The starting design was a 116-residue nanobody, modelled with all three of its CDR loops against a largely hydrophobic surface of dTDP-4-dehydrorhamnose 3,5-epimerase from Hungatella. Every structure and binding effect described here was computed, and none was measured.

Target sequence: MGGFKFEQCGNIEGLYLVEPQVFSDERGYNLEAYHAGSFRDAGLDMVFVQDNLSMSAKGTLRGMHFQKNYQQGKLVCVVSGEVFDAVVDIRDGSRTYGQWFGTVLSAETKNMLYVPEGFAHGFLVLSDTAVFMVS

Starting nanobody: EVQLQASGGGLVQAGGSLRLSCAASRSLDSFFVTGWYRQAPGKQRELVASIFIFGPTVYPDSVKGRFAISRDNAENTVYLQMNSLKPEDTAVYYCNTQTFTHRSFWGQGTQVTVSS

Predicted complex (target, then binder):
Amino acid sequence: MGGFKFEQCGNIEGLYLVEPQVFSDERGYNLEAYHAGSFRDAGLDMVFVQDNLSMSAKGTLRGMHFQKNYQQGKLVCVVSGEVFDAVVDIRDGSRTYGQWFGTVLSAETKNMLYVPEGFAHGFLVLSDTAVFMVS
Amino acid sequence: EVQLQASGGGLVQAGGSLRLSCAASRSLDSFFVTGWYRQAPGKQRELVASIFIFGPTVYPDSVKGRFAISRDNAENTVYLQMNSLKPEDTAVYYCNTQTFTHRSFWGQGTQVTVSS
């Protein structure tokens, strides 16, 4: 518990790479994909009310806009496969307005991305298929 | 190797409109973001508009509401529609693209001159 690592993505305030703690043995692995207390301790005080899960084929490019009806940011992870995930800061008045950050998210690395409200978001599927979850 | 050909500049009166074109030597789907920058004499080059492959557009406050960027994938061309032009919009306009690995390519500039 509390084994998450949060790394701000460049100079873009509120945008974090998130690495969970992975417990592995010969049978496989276990991890917490989200823990409210750990996120709150890192300054991310939210309540996720819906998880969306999708599977897409290689070469799929999807844009997902964060709409005004979201009250909090999103947590993005790849359950199977690998995607290039990218976000653009479109917050009015942000010092990093118009800047973007992109990285590979994969099931193998188990890295996740926390995206605040006010970002545009998209991904490109790199593996044959990818299962993509947004909380 | 990516080549970008910018065109459509010219002389226009204040309040007028121009449409710039940036033709790319490859499919626009090869680029993560394509945008327009401008540079007036003695000033730094500044972003004017960007369009990202997944749809979003970005504009600085100085042009927001007056300029619109768009893509035509069939023609491998990105457009900048400039309306309500002002003398302070006078500059050389350049198009730029960036790949998914942040490699950047620049076109040659096209002069826009807005007379009062």

Residues are numbered sequentially along each chain, with no antibody numbering scheme. The target's Trp100 was a hub, touched by the nanobody's Phe32 from CDR1, Phe52 from CDR2, and Gln98 and His102 from CDR3. More of CDR2 spread from the target's Leu61 to Ala120 and Tyr97, while the nanobody's Phe100 lay on target residues Phe84 and Leu124. In the framework, Lys64 formed a salt bridge with the target's Asp92. Each mutant carried one mutation on the template, meaning the best design so far, and was compared with it.

The first mutant had isoleucine in place of Phe52, whose ring packed against the target's Val88 and Trp100. Predicted affinity decreased sharply. No reliable pose emerged, so there were no new contacts to read, but a smaller, branched side chain probably could not replace the flat ring beside the tryptophan.

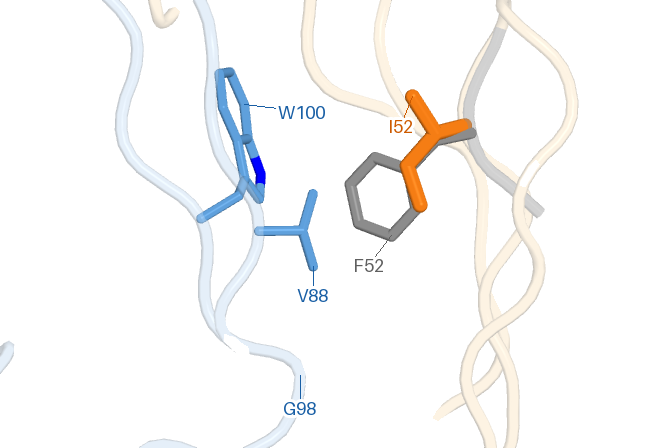
Isoleucine (orange) in place of Phe52 (gray), with the target's Val88, Gly98 and Trp100 in blue. Throughout, dashed lines are the polar contacts of just the one model drawn; the discussion ignores those that don't recur across predictions.

Next came isoleucine in place of Tyr59, a CDR2 residue that only grazed the target's Tyr97. Predicted affinity was essentially unchanged. Ile59 made a backbone hydrogen bond to Tyr97, which needs no particular side chain. Elsewhere, Phe32 left the target's Phe84 and the Lys64 salt bridge disappeared.

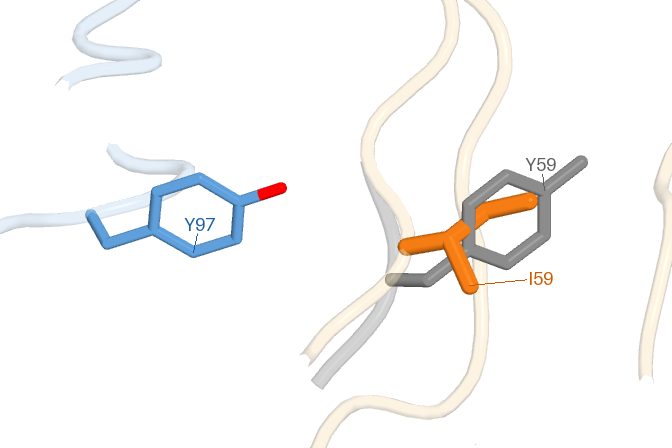
Isoleucine in place of Tyr59, beside the target's Tyr97.

Methionine in place of Ile53 altered the CDR2 residue resting on the target's Leu61. This made no real difference to predicted binding. Methionine lay on the same leucine, apparently an even trade of hydrophobic side chains, and the Lys64 salt bridge was again missing.

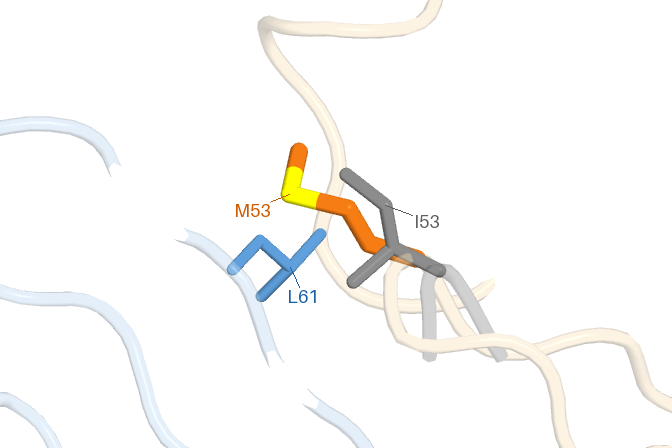
Methionine in place of Ile53, next to the target's Leu61.

Another mutant put glycine in place of Pro56, the CDR2 residue against the target's Ala120. Predicted affinity held steady. Gly56 merely brushed the target's Phe66, which the nanobody's Val58 now packed against, and His102 gained contacts with the target's Phe101 and Gly102. Meanwhile Ile53 left the target's Leu61, Phe54 left His121, and the salt bridge went. Either these shifts balanced out or the proline had contributed little.

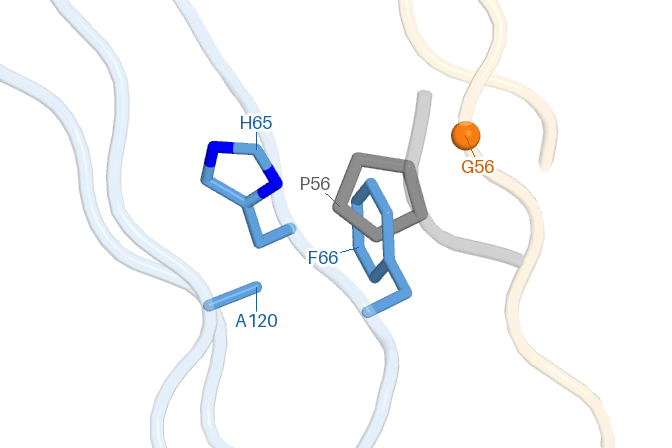
Glycine in place of Pro56, with the target's His65, Phe66 and Ala120.

In CDR3, arginine in place of Phe100 replaced a ring that touched the target's Phe84 and Leu124. The mutation was predicted to strengthen binding, and this mutant became the template. Arg100 packed on Phe84 alone and formed no salt bridge, so the contacts did not explain the gain. Possibly the site suited a side chain that could lie along an aromatic ring while keeping a charged tip in water.

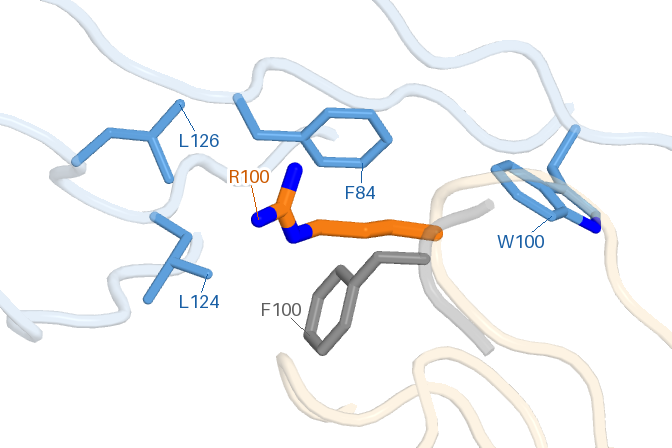
Arginine in place of the nanobody's Phe100, with the target's Phe84, Trp100, Leu124 and Leu126.

Tryptophan in place of Phe52 returned to the ring against the target's Val88 and Trp100. A large decrease in predicted affinity followed. Trp52 still touched both residues, so lost contacts were not the evident cause. Taken with the isoleucine mutant, this suggested a space shaped for a single ring, where an indole fitted poorly.

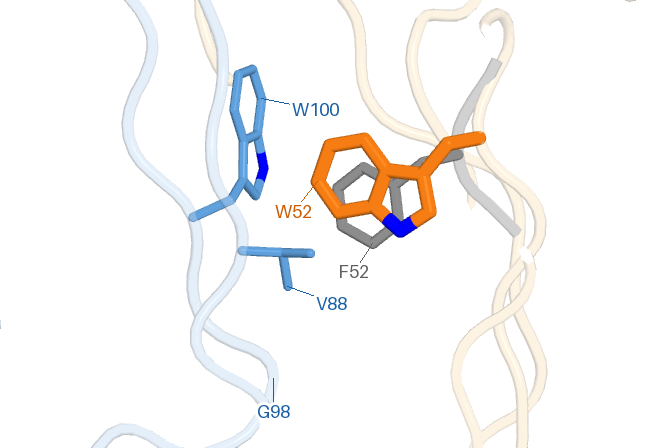
Tryptophan in place of Phe52, near the target's Val88, Gly98 and Trp100.

The nanobody's His102 also leaned on the target's Trp100, and the next mutant had isoleucine in place of that histidine. It was predicted to weaken binding. Ile102 kept the packing against the tryptophan, which hinted that a polar group, lacking in isoleucine, was useful here.

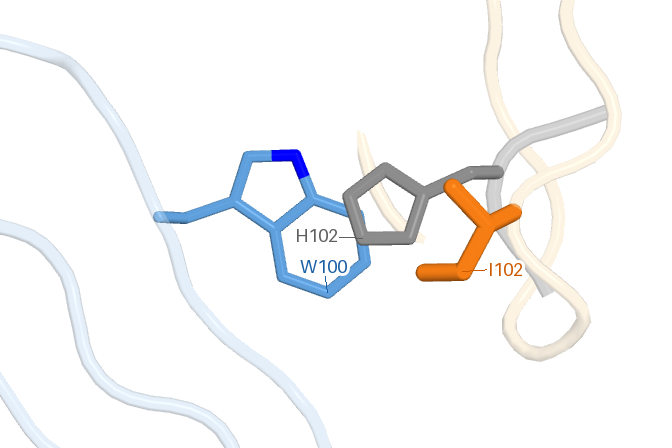
Isoleucine in place of His102, beside the target's Trp100.

Leucine in place of Ile53 moved a side-chain branch at the contact with the target's Leu61. Predicted affinity increased, and the template now carried Leu53 along with Arg100. Leu53 stayed on Leu61, while Phe54 reached the target's Val88 and Arg100 reached Leu124. Since methionine had brought no gain, leucine's particular shape may have helped the nanobody settle.

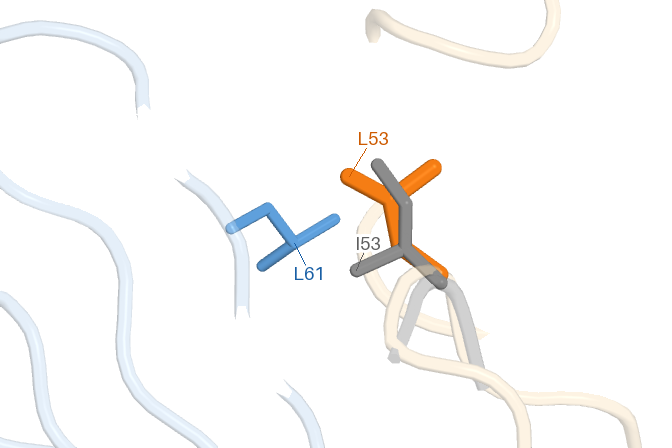
Leucine in place of Ile53, against the target's Leu61.

Valine in place of Arg100 shortened a side chain that by now spanned the target's Phe84 and Leu124. Here predicted affinity decreased. Val100 touched only Phe84. Lost reach may have mattered, but phenylalanine had touched both residues and still trailed arginine, so the missing charge was also a plausible cause.

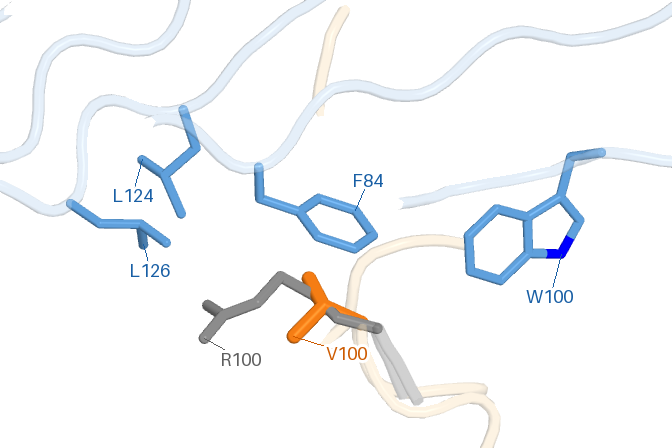
Valine in place of Arg100, with the target's Phe84, Trp100, Leu124 and Leu126.

In CDR1, glycine in place of Phe32 removed a ring that sat among the target's Phe84, Ala86 and Trp100. This was predicted to weaken binding greatly. The mutant could not be placed on the target with confidence. Most likely the ring had been an anchor, covering a hydrophobic patch that glycine left bare.

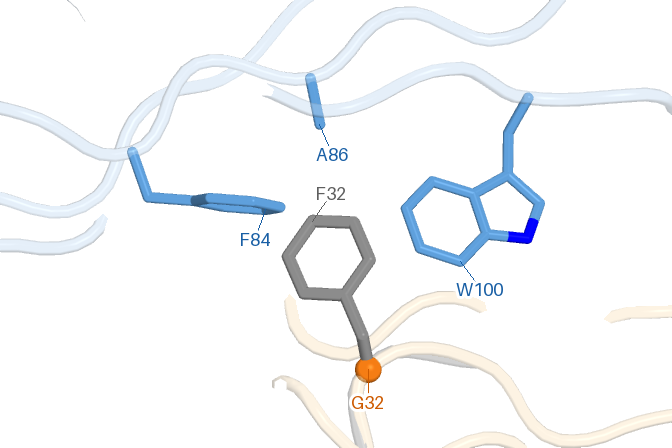
Glycine in place of Phe32, overlaid on the template's pose, with the target's Phe84, Ala86 and Trp100.

Aspartate in place of Tyr59 introduced a charge where the template now had a backbone hydrogen bond to the target's Tyr97. Predicted binding stayed about level, and the bond remained. With aromatic, aliphatic and acidic residues all faring alike, this position seemed to work through its main chain.

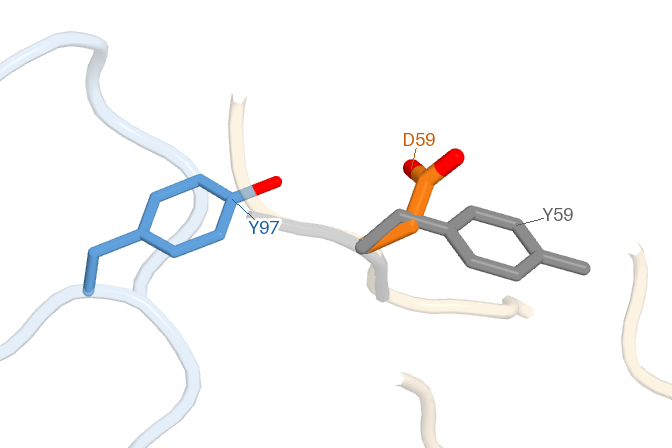
Aspartate in place of Tyr59, next to the target's Tyr97.

Phenylalanine in place of Pro56 enlarged the residue lying on the target's Ala120. The result was an increase in predicted affinity, and Phe56 joined the template. The ring kept Ala120 and extended to the target's Met64 and Ile90. The nanobody's Phe32 and Phe52 also met Met64, while Phe54 gained the target's Arg62 but lost Val88 and His121, and Leu53 left Leu61. The ring probably covered hydrophobic surface beyond the reach of proline or glycine.

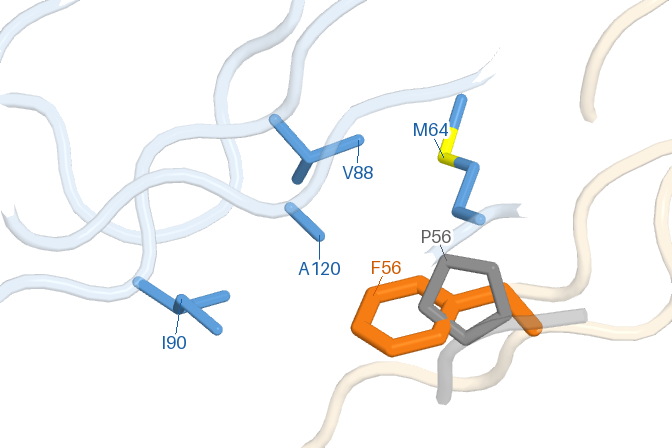
Phenylalanine in place of Pro56, among the target's Met64, Val88, Ile90 and Ala120.

Tyrosine in place of Phe52 added a hydroxyl to the ring that now touched the target's Met64, Val88 and Trp100. Predicted affinity barely moved. Tyr52 kept the same partners, consistent with a site that favored a six-membered ring and could accommodate a hydroxyl without using it.

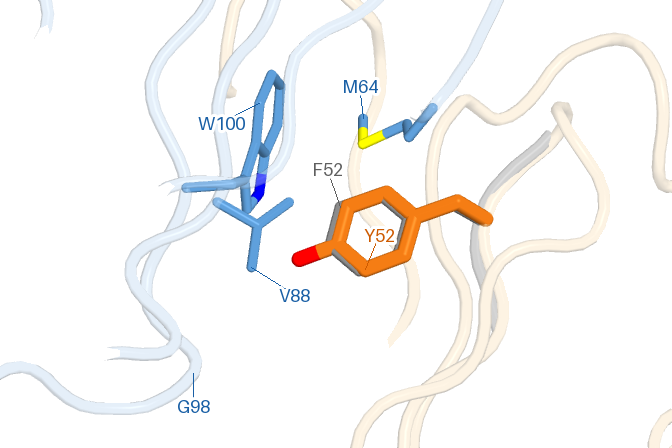
Tyrosine in place of Phe52, with the target's Met64, Val88, Gly98 and Trp100.

The next mutant had leucine in place of Arg100, which in this template packed only on the target's Phe84. It was predicted to bind more weakly, although Leu100 made that same contact. Arginine had now outdone phenylalanine, valine and leucine, pointing to its charge or polarity as the advantage, though no specific partner for it appeared.

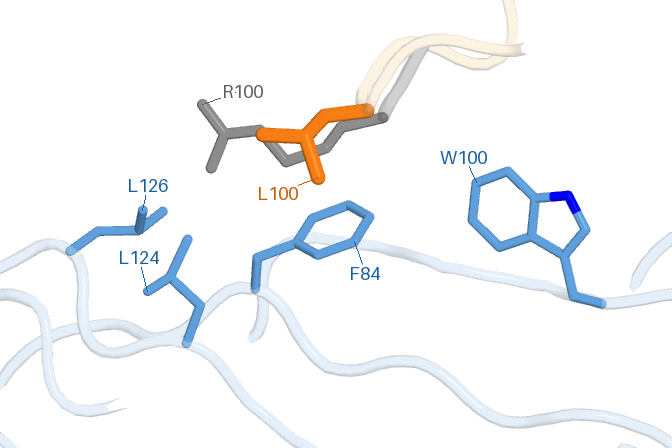
Leucine in place of Arg100, near the target's Phe84, Trp100, Leu124 and Leu126.

Lysine in place of His102 changed a residue that by this stage packed on the target's Trp100 and Phe101 and hydrogen-bonded to the backbone of Gly102. There was no appreciable change in predicted affinity. Lys102 packed on Trp100 and bonded to that residue's backbone instead. Histidine and lysine can both donate a hydrogen bond to this target strand, which may be why they outperformed isoleucine.

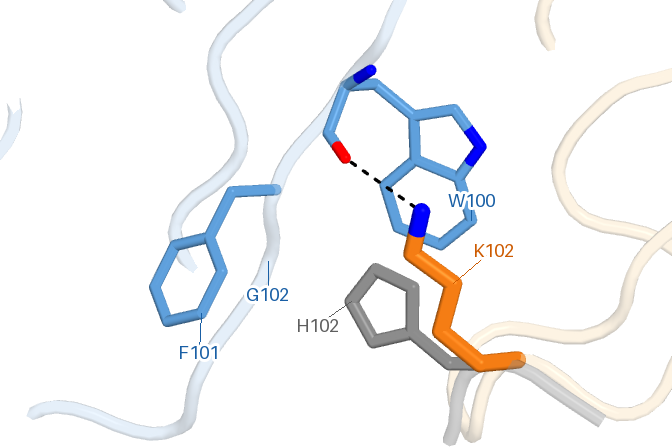
Lysine in place of His102, along the target's Trp100, Phe101 and Gly102.

With leucine in place of Phe32, an aliphatic side chain took over from a ring touching the target's Met64, Phe84, Ala86 and Trp100. Predicted affinity decreased. Leu32 held all but Met64, and the nanobody's His102 lost its contacts with Phe101 and Gly102. New packing of Leu53 on the target's Leu61 and of Phe54 on Ala86 did not compensate. Leucine seemed to fill part of the space that glycine had emptied, but less well than a ring.

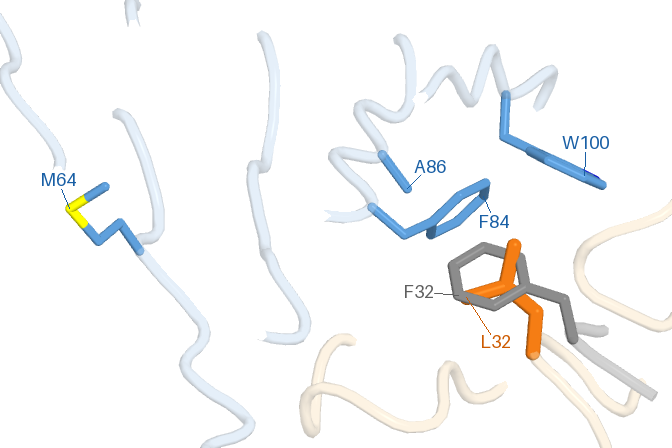
Leucine in place of Phe32, with the target's Met64, Phe84, Ala86 and Trp100.

Threonine in place of Phe54 put a small polar residue where a CDR2 ring had lain across the target's Leu61, Arg62, Gly63, Met64, Gly122 and Phe123. The change was predicted to strengthen binding, and it was kept in the template. Thr54 packed on Leu61 and Gly63 and hydrogen-bonded to the backbones of Gly63 and Met64. Leu53 returned to Leu61, and Phe56 traded the target's Ile90 for Val88. Pairing with the backbone of this target loop was apparently worth more than the ring's broad coverage.

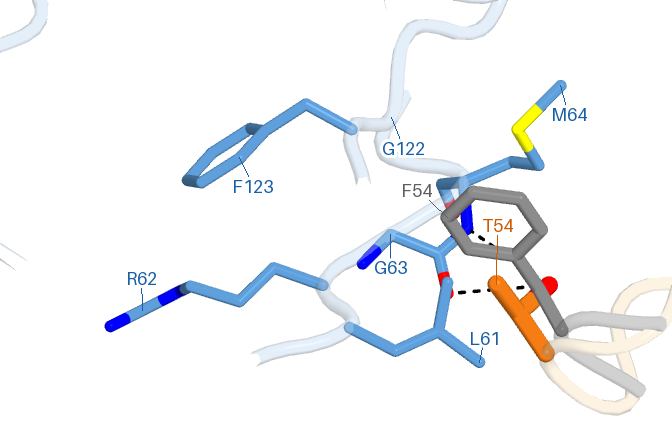
Threonine in place of Phe54, beside the target's Leu61, Arg62, Gly63, Met64, Gly122 and Phe123.

Leucine in place of Phe56 swapped out the ring now resting on the target's Met64, Val88 and Ala120. This was predicted to weaken binding. Leu56 kept Met64 and Val88 but lost Ala120, and the nanobody's Thr54, though now packing on Met64, lost its hydrogen bonds to the target backbone. The ring may therefore have both filled its own site and held its neighbor in position.

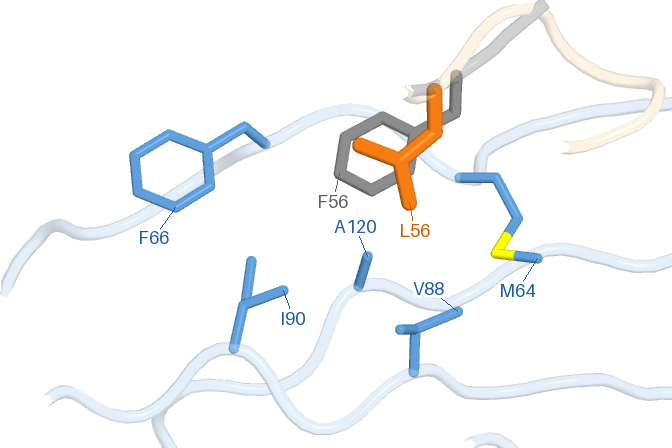
Leucine in place of Phe56, with the target's Met64, Phe66, Val88, Ile90 and Ala120.

The best design overall was the template carrying Leu53, Thr54, Phe56 and Arg100. Its predicted affinity was far higher than that of the starting nanobody, and its interface was modelled with confidence.

Final nanobody: EVQLQASGGGLVQAGGSLRLSCAASRSLDSFFVTGWYRQAPGKQRELVASIFLTGFTVYPDSVKGRFAISRDNAENTVYLQMNSLKPEDTAVYYCNTQTRTHRSFWGQGTQVTVSS

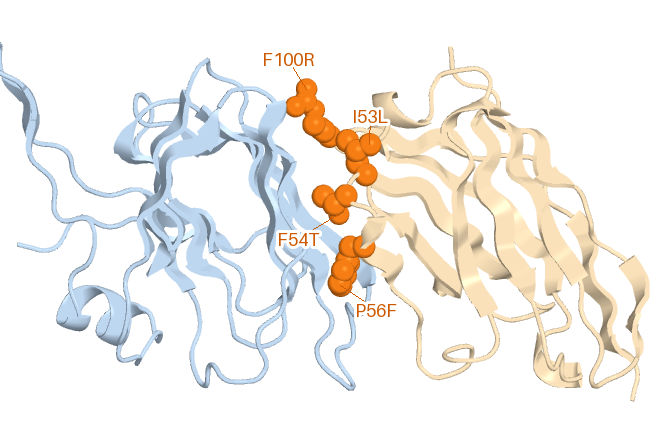
The final complex, with the target in pale blue, the nanobody in pale orange and the side chains that differ from the start as orange spheres.

For this target, the predictions favored a cluster of aromatic rings on the hydrophobic surface around its Trp100, Val88 and Met64. Nanobody position 32 did best with phenylalanine against the target's Phe84, Ala86 and Trp100. Position 52 took phenylalanine or tyrosine against Met64, Val88 and Trp100, and position 56 preferred phenylalanine reaching to Ala120. Beside them, leucine at 53 suited the target's Leu61. The nanobody's Val33, Leu47, Val58 and Gln98 also touched the target in the final model, but were never varied.

Around that core, the predictions favored polar side chains: threonine at 54 for the backbone of the target's Gly63 and Met64, histidine or lysine at 102 for the strand carrying the target's Trp100, and arginine at 100 over its Phe84. Position 59 accepted every side chain tried, and the Lys64 salt bridge seemed dispensable. The changes to avoid, by these predictions, were giving up the ring at 32, 52 or 56, enlarging it to tryptophan at 52, and using a purely hydrophobic side chain at 54, 100 or 102.